The target was the minor tail protein from Caudoviricetes.

Target sequence: MPTFRKVEIVDARKFEDSNGDDLVFWVLSNGGRATHVQDDFGQRIRVYEHRTSNTSTPAFPGDWIEHRQDGSFEVTRQQVIDTYEEV

Starting nanobody, numbered sequentially along its chain: EVQLVESGGGLVQPGGSLTLSCAASGFTFRDYYSAWYRQAPGKKRELVAGITRSGRTYYADSVKGRFTISRDNAKNSVYLQMNSLRAEDTAVYYCAAMSTDDRTGIFEEYWGQGTLVTVSS

Here is the predicted structure of the unmutated complex.
Amino acid sequence: MPTFRKVEIVDARKFEDSNGDDLVFWVLSNGGRATHVQDDFGQRIRVYEHRTSNTSTPAFPGDWIEHRQDGSFEVTRQQVIDTYEEV
Amino acid sequence: EVQLVESGGGLVQPGGSLTLSCAASGFTFRDYYSAWYRQAPGKKRELVAGITRSGRTYYADSVKGRFTISRDNAKNSVYLQMNSLRAEDTAVYYCAAMSTDDRTGIFEEYWGQGTLVTVSS
């Protein structure tokens, strides 16, 4: 019985202390929806999977924002990224 | 009323230069990310250059070193300086402004009507 490997290539970018505004621009300019929030507890990016999504997922410095081939965005933890192969 | 109005398009020979302008009205432009996109006939619209609220800039690989985006918040305007133009730069160029409200998450996106740039010998 044949077995197959299916591969998806994604564009993922790490949220760092100084690049939150840059990542929000990247998300917005690629048809996504996100906002960079800073307050007394620190900073985060609220990432919506689609522009029409009702809820967001927070990304914190050290997390990644992933742009999938279907056009959606996702917050991806470093531990998951460590399982990816860089191409 | 909200408006983005592009200007500065035209016919230019290869190696020439053009400056595109985009004037915004009806909203607080300084709070928005802005970008230039282009669409050639039969092709998808593509990001050409972008500029954040604080002035950090981004360029498509195909235009790096040739194009420069800038903004003037006092004039509610964003500009695209295009140098060393090539035939493949021929397209309708669109100005966009985008923002997501920090508290509500409400997304706003405004587009101009486009300005045609034709690069032909």

Every structure and change in binding described here was predicted by computer, and none was measured in the lab.

## Trial 1

The mutation G105W was predicted to destabilize the complex. Gly105, in the binder's CDR3 loop, had hydrogen-bonded through its backbone to target Arg33, and with tryptophan there no reliable pose emerged. The loop may have needed glycine's small size or flexibility.

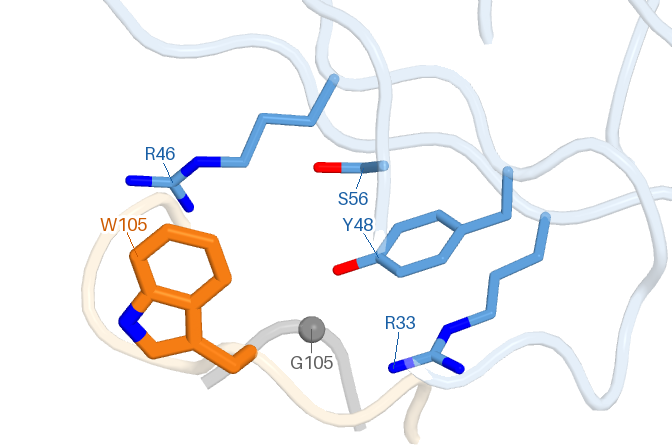
G105W near target Arg33, Arg46, Tyr48 and Ser56, with the old side chain gray, the new one orange and target residues blue. In every panel, a dashed line is a polar contact in that particular model; the discussion ignores those that don't recur across predictions.

## Trial 2

Introducing R56K/Y58N brought a steep decline in predicted binding. Both CDR2 residues had held target Asp22, Arg56 by a salt bridge and Tyr58 by a hydrogen bond, and the tyrosine also lay against target Phe25. The mutant could not be placed with confidence. Lysine kept the charge, so losing the ring's nonpolar surface was a plausible cause, though neither mutation was tested alone.

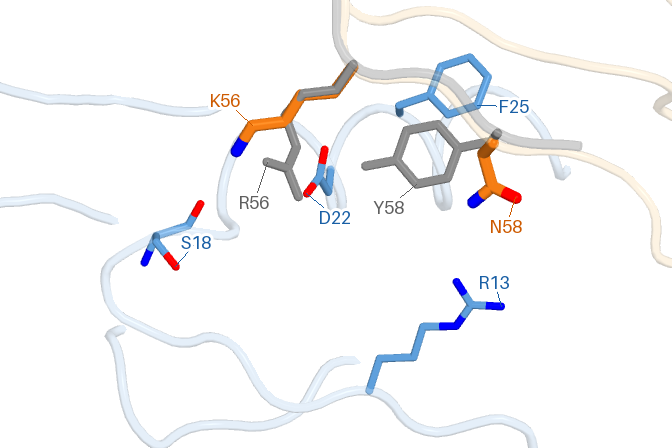
R56K/Y58N near target Asp22 and Phe25.

## Trial 3

With T100W/R103Y, the binder was expected to bind far less tightly. In CDR3, Thr100 had hydrogen-bonded to Ala34 and Thr35 on a target strand, while Arg103 only grazed target Arg46. No convincing pose remained, perhaps because tryptophan could not fit where threonine had.

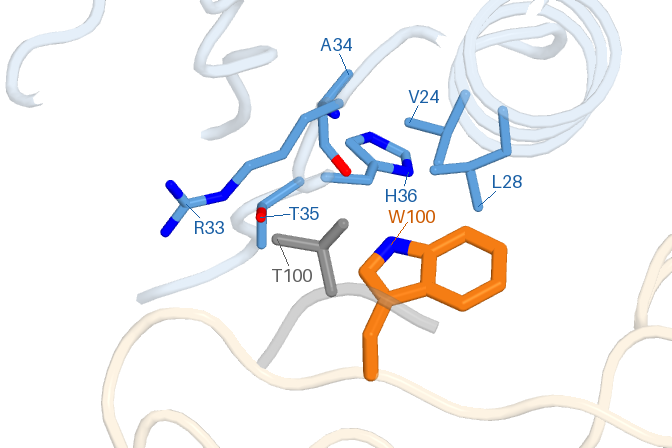
T100W near target Arg33, Ala34, Thr35 and His36.

## Trial 4

With D102H, predicted binding held steady. Asp102 in CDR3 had hydrogen-bonded to target Thr35 and, through its backbone, to target Arg46. Histidine simply rested against Thr35, suggesting that those bonds were replaceable. The mutation was not kept.

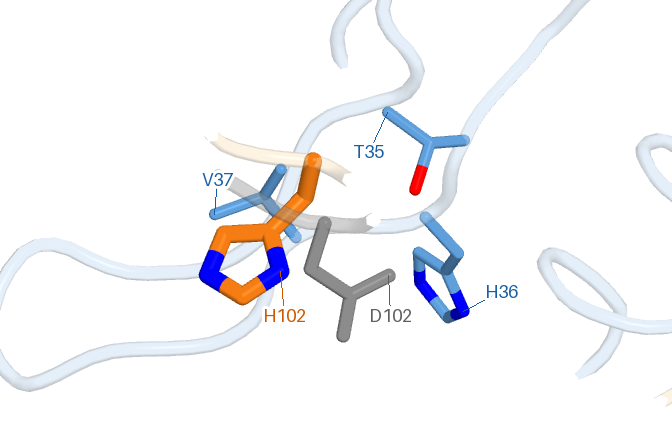
D102H beside target Thr35, His36 and Val37.

## Trial 5

As for M98F/I106T, the modelled binder ended up binding about as well as before. In CDR3, Phe98 kept methionine's contact with target Leu28 and also reached Ser29, while position 106 skimmed target Arg33 with either side chain. The added contact brought no evident benefit, and the pair was set aside.

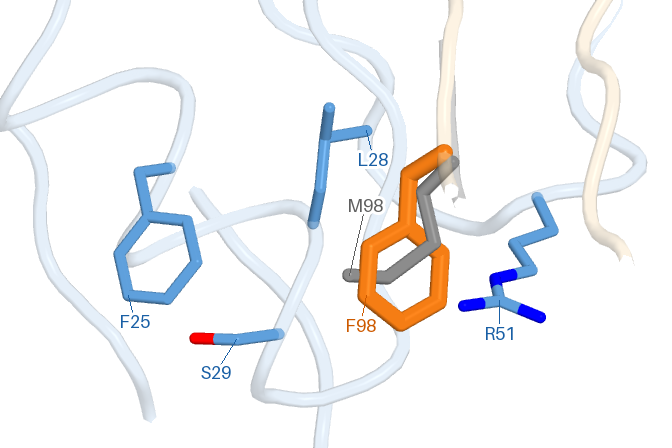
M98F near target Phe25, Leu28 and Ser29.

## Trial 6

After Y33H/D102Q, computed binding to the target was reduced. Tyr33 in CDR1 had hydrogen-bonded to target Asp21 and covered Val24, Phe25 and Leu28 on the same helix. Smaller, more polar histidine probably suited that hydrophobic patch less well, although the binder's Asp102 was replaced too, and there was no trustworthy pose to inspect.

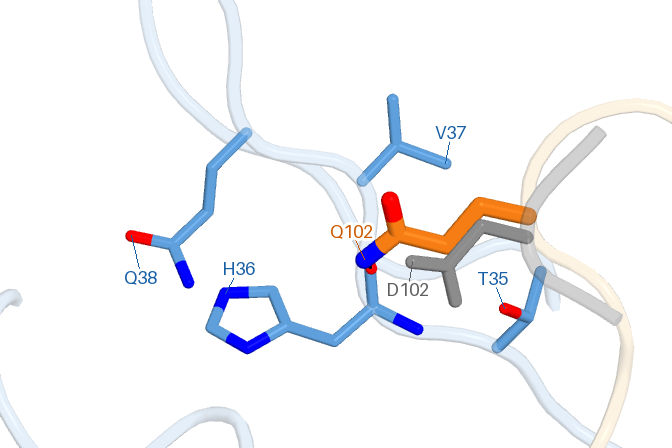
D102Q near target Thr35, His36, Val37 and Gln38.

## Trial 7

The pair Y33H/D102H was predicted to destabilize the complex severely. Again the binder had no dependable placement. Since D102H alone had been harmless, suspicion fell on the loss of Tyr33 from the target helix, possibly aggravated by the combination.

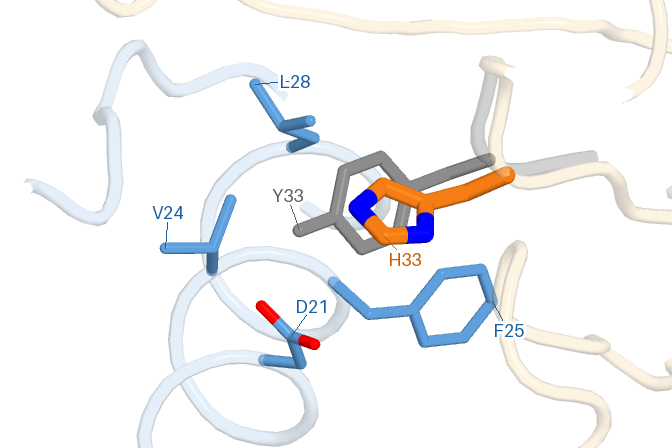
Y33H against target Asp21, Val24, Phe25 and Leu28.

## Trial 8

Introducing D102P produced no real shift in predicted binding. Proline gave up the hydrogen bond to target Thr35 but preserved the backbone bond to target Arg46, another sign that the aspartate side chain was dispensable here. The starting sequence remained the working design.

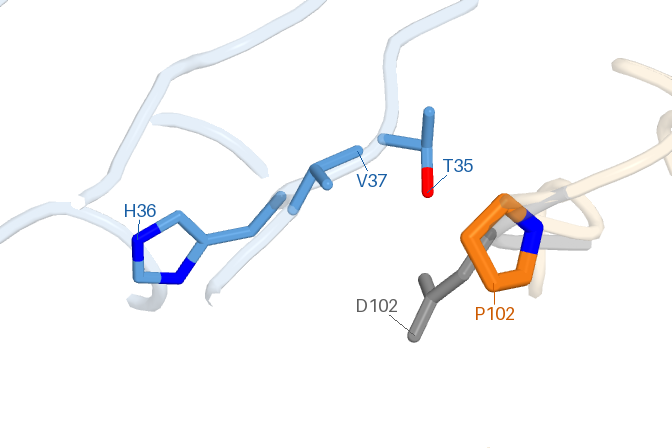
D102P beside target Thr35, His36 and Val37.

## Trial 9

With R56Y/E109R, the binder was expected to bind much less tightly. Its Arg56 had formed a salt bridge with target Asp22, and Glu109 in CDR3 another with target Arg51. One charge was now removed and the other reversed, which could explain why no credible pose was found.

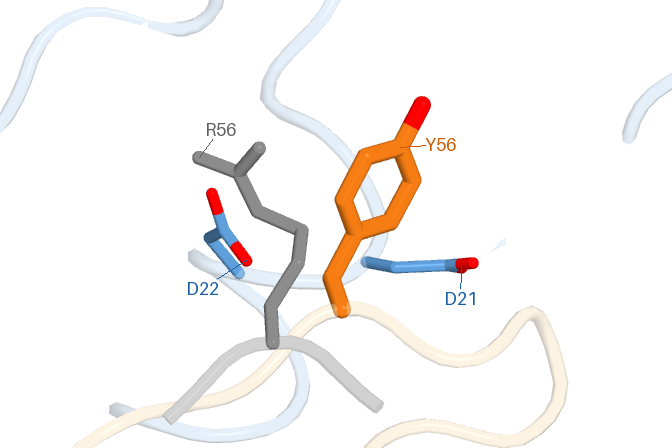
R56Y near target Asp21 and Asp22.

## Trial 10

With Y58V, predicted binding improved, and this became the working design. Valine dropped tyrosine's contacts with target Asp22 but stayed against Phe25, and the binder shifted. Its Tyr33 and Arg53 gained hydrogen bonds to the backbone of target His36, and its Thr100 gained one to target Thr35, while its Tyr33 and Ala35 lost some packing on the helix. The benefit may have come from this firmer hold on the strand.

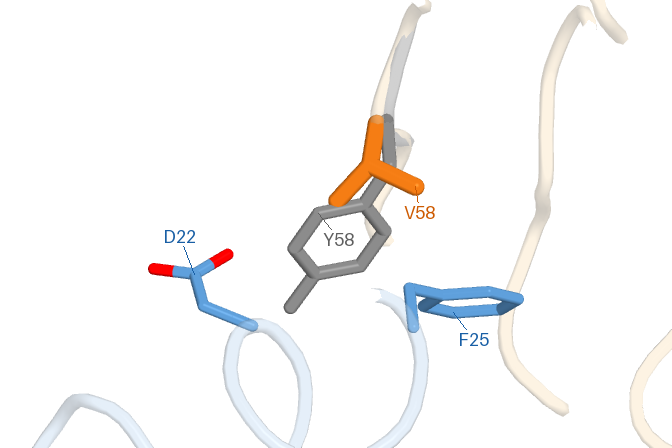
Y58V near target Asp22 and Phe25, with the old binder laid onto the new pose.

## Trial 11

As for M98F/S99A, the binder ended up binding better in the prediction, and both CDR3 mutations were carried forward. The contacts did not explain why. Position 98 still leaned on target Leu28, position 99 still only brushed target Thr35, and binder Tyr33 lost its hydrogen bond to target Asp21.

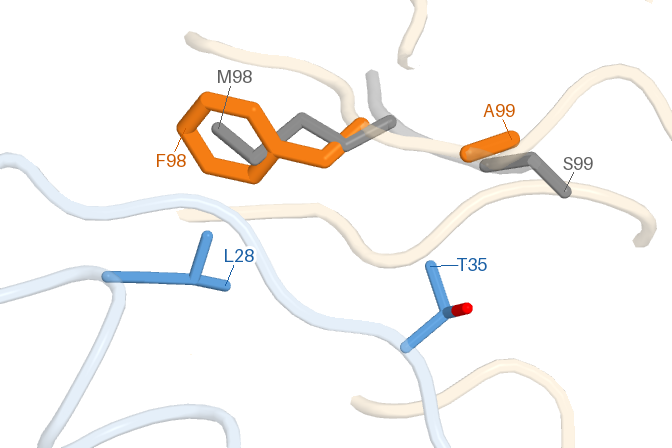
M98F/S99A beside target Leu28 and Thr35.

## Trial 12

After T52S/V58F, computed binding to the target improved, and both CDR2 mutations joined the working design. Ser52 kept threonine's packing against target Asp21 and Phe25 and added a hydrogen bond to Asp21. Phe58, larger than valine, extended from target Phe25 to Ser29.

Nearby, binder Tyr33 regained its bond to Asp21, binder Arg56 lost a salt bridge to it, and framework Leu47 traded target Phe25 for Leu28. A small hydroxyl beside the acid and a ring beside the aromatic residue both made chemical sense, but their contributions could not be separated.

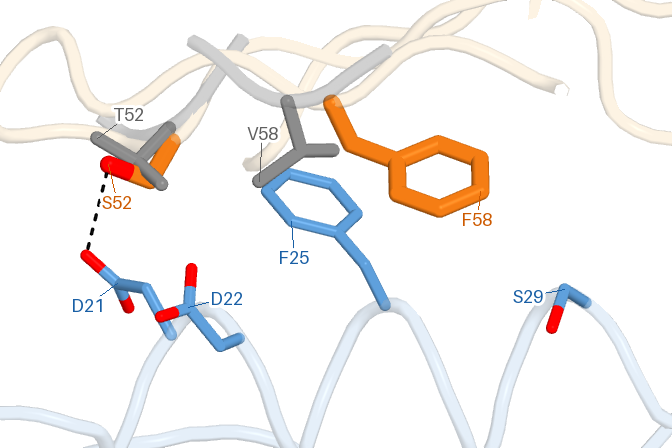
T52S/V58F near target Asp21, Asp22, Phe25 and Ser29.

## Trial 13

The pair T100W/F107D destabilized the modelled complex. In CDR3, Trp100 touched target Val37 and Arg46 but lacked threonine's hydrogen bonds to Thr35 and Tyr48. Phe107 had spread across target Arg33, Ala34, Thr35 and Tyr48. Aspartate there hydrogen-bonded to Thr35 and Tyr48 and formed a salt bridge with Arg46, while binder Asp102 lost its own bridge to that arginine. The new polar contacts apparently did not repay the losses.

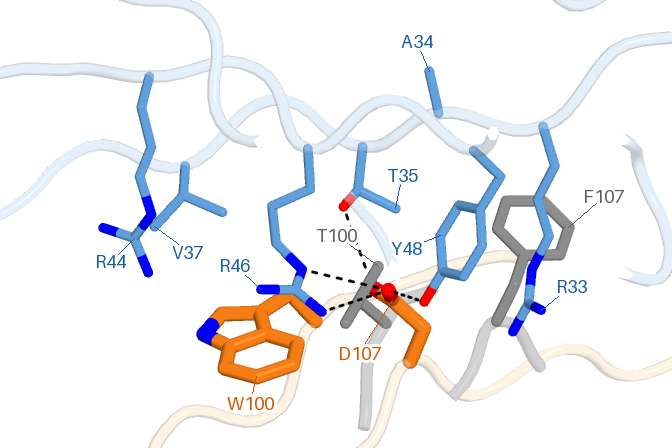
T100W/F107D among target Arg33, Thr35, Val37, Arg46 and Tyr48.

## Trial 14

Introducing S52F/F107D led to a sharp decline in predicted binding, with no reliable pose. Phenylalanine at 52 could not donate serine's hydrogen bond to target Asp21 and may have crowded the helix. The binder also gave up the Phe107 ring that had covered the target's strands.

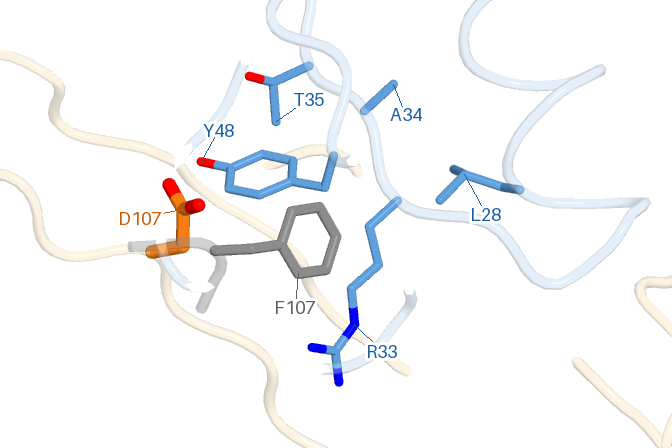
F107D near target Arg33, Ala34, Thr35 and Tyr48, with the variant laid onto the earlier design's pose.

## Trial 15

With T100M/I106T, the binder was expected to bind far less tightly. Met100 lay against target Thr35, Arg46 and Tyr48, but threonine's hydrogen bonds were gone, as was the salt bridge from binder Asp102 to Arg46. Position 106 hardly met the target before or after, so the missing hydroxyl at 100 seemed the likelier cause.

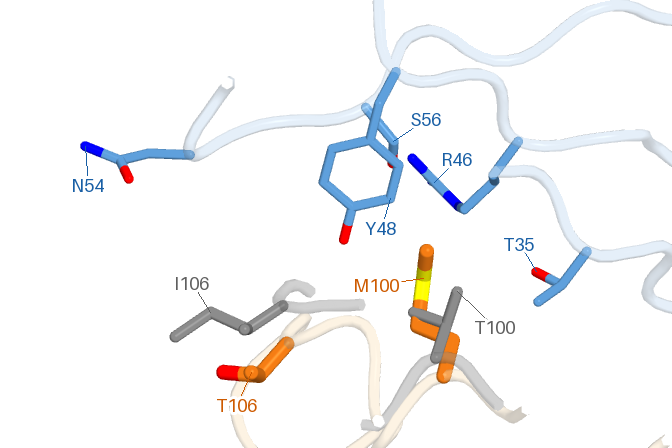
T100M/I106T near target Thr35, Arg46, Tyr48 and Asn54.

## Trial 16

With D31S/S52T, predicted binding weakened greatly. Position 31 in CDR1 made no lasting contact in either form, whereas Thr52 lost serine's hydrogen bond to target Asp21 and its contact with Phe25. The binder shifted, recovering some starting contacts on the helix and losing the bond from its Tyr33 to target His36. Threonine had served in earlier designs, so its extra methyl may have been awkward only in this setting, with Phe58 present.

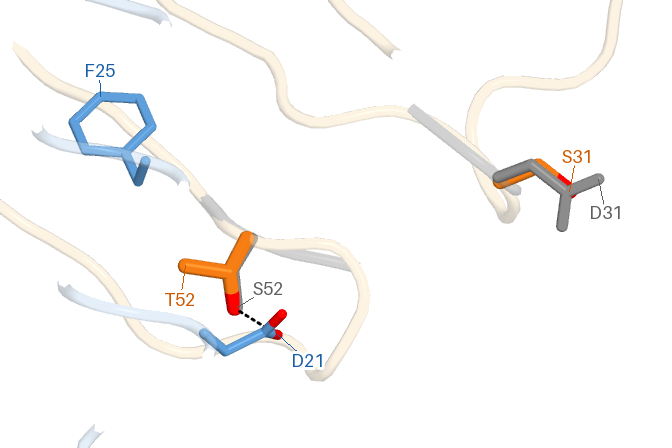
D31S/S52T with target Asp21 and Phe25, the old binder laid onto the new pose.

## Trial 17

As for S52N/T100N, the modelled binder ended up binding far worse and could not be positioned reliably. Ser52 had hydrogen-bonded to target Asp21, and Thr100 to target Thr35 and Tyr48. Asparagine can form hydrogen bonds too, so the reach and geometry of a short hydroxyl probably mattered at one or both sites.

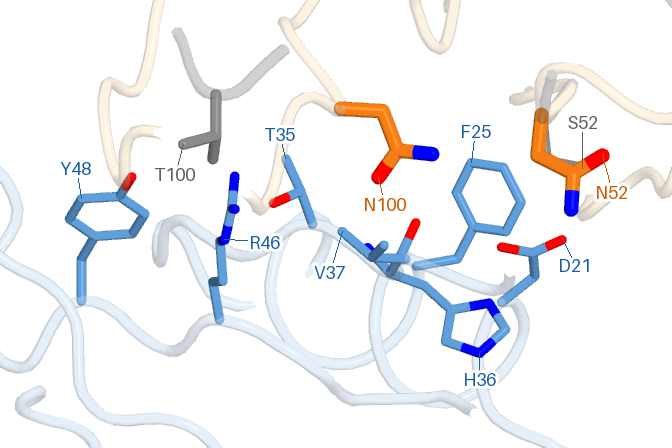
S52N/T100N near target Asp21, Phe25, Thr35 and Tyr48, with the variant laid onto the earlier design's pose.

## Trial 18

After S54R, computed binding to the target was essentially unchanged, and the mutation was not adopted. Ser54 in CDR2 had hydrogen-bonded to target Asp21, while arginine merely brushed target Gln38. That bond may have been expendable because Asp21 had other partners in the binder's Tyr33 and Ser52.

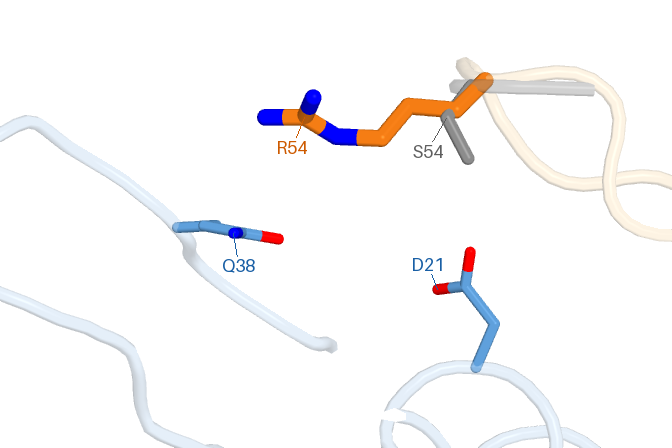
S54R near target Asp21 and Gln38.

## Trial 19

The reversion A99S left the predicted complex about as stable as before, and the working design kept alanine. Either residue made only glancing contact with target Thr35, and binder Ser54 lost its bond to target Asp21 at no apparent cost. This pointed to Phe98 as the likelier source of the gain in trial 11, although M98F/I106T had not helped the starting design.

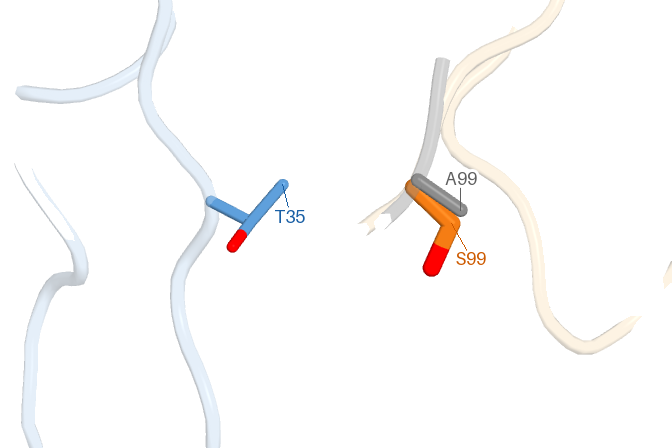
A99S beside target Thr35.

## What the predictions favored

The best design came from trial 12. It carried T52S/Y58F/M98F/S99A and was predicted to bind far better than the start, with a confidently modelled interface.

Final sequence: EVQLVESGGGLVQPGGSLTLSCAASGFTFRDYYSAWYRQAPGKKRELVAGISRSGRTFYADSVKGRFTISRDNAKNSVYLQMNSLRAEDTAVYYCAAFATDDRTGIFEEYWGQGTLVTVSS

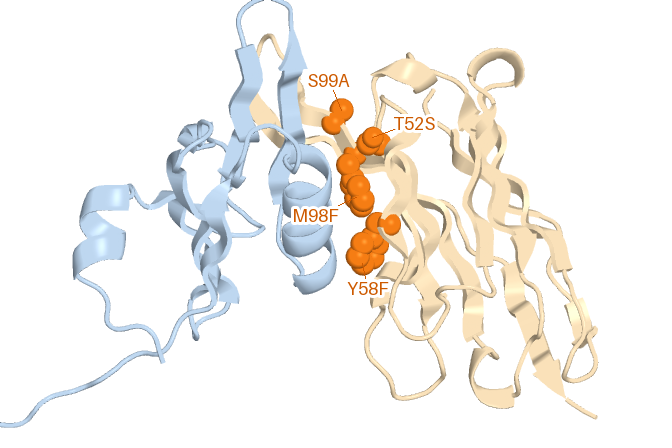
The final complex, with the target pale blue, the binder pale orange and side chains that differ from the start as orange spheres.

On the target's helix, the predictions favored aromatic binder residues at 33, 58 and 98, covering Val24, Phe25 and Leu28. The helix's acidic end, Asp21 and Asp22, was matched by a small hydroxyl at binder position 52 and arginine at 56. Along the target's strands, the favored binder had glycine at 105, threonine at 100 for hydrogen bonds and phenylalanine at 107 for packing, with glutamate at 109 facing target Arg33 and Arg51.

Binder positions 54, 99 and 102 tolerated the single mutations tried. The predictions disfavored designs with bulkier residues at 52, 100 or 105, histidine at 33, asparagine at 58, aspartate at 107, or disrupted charge pairs at 56 and 109, though most of those warnings came from paired mutations.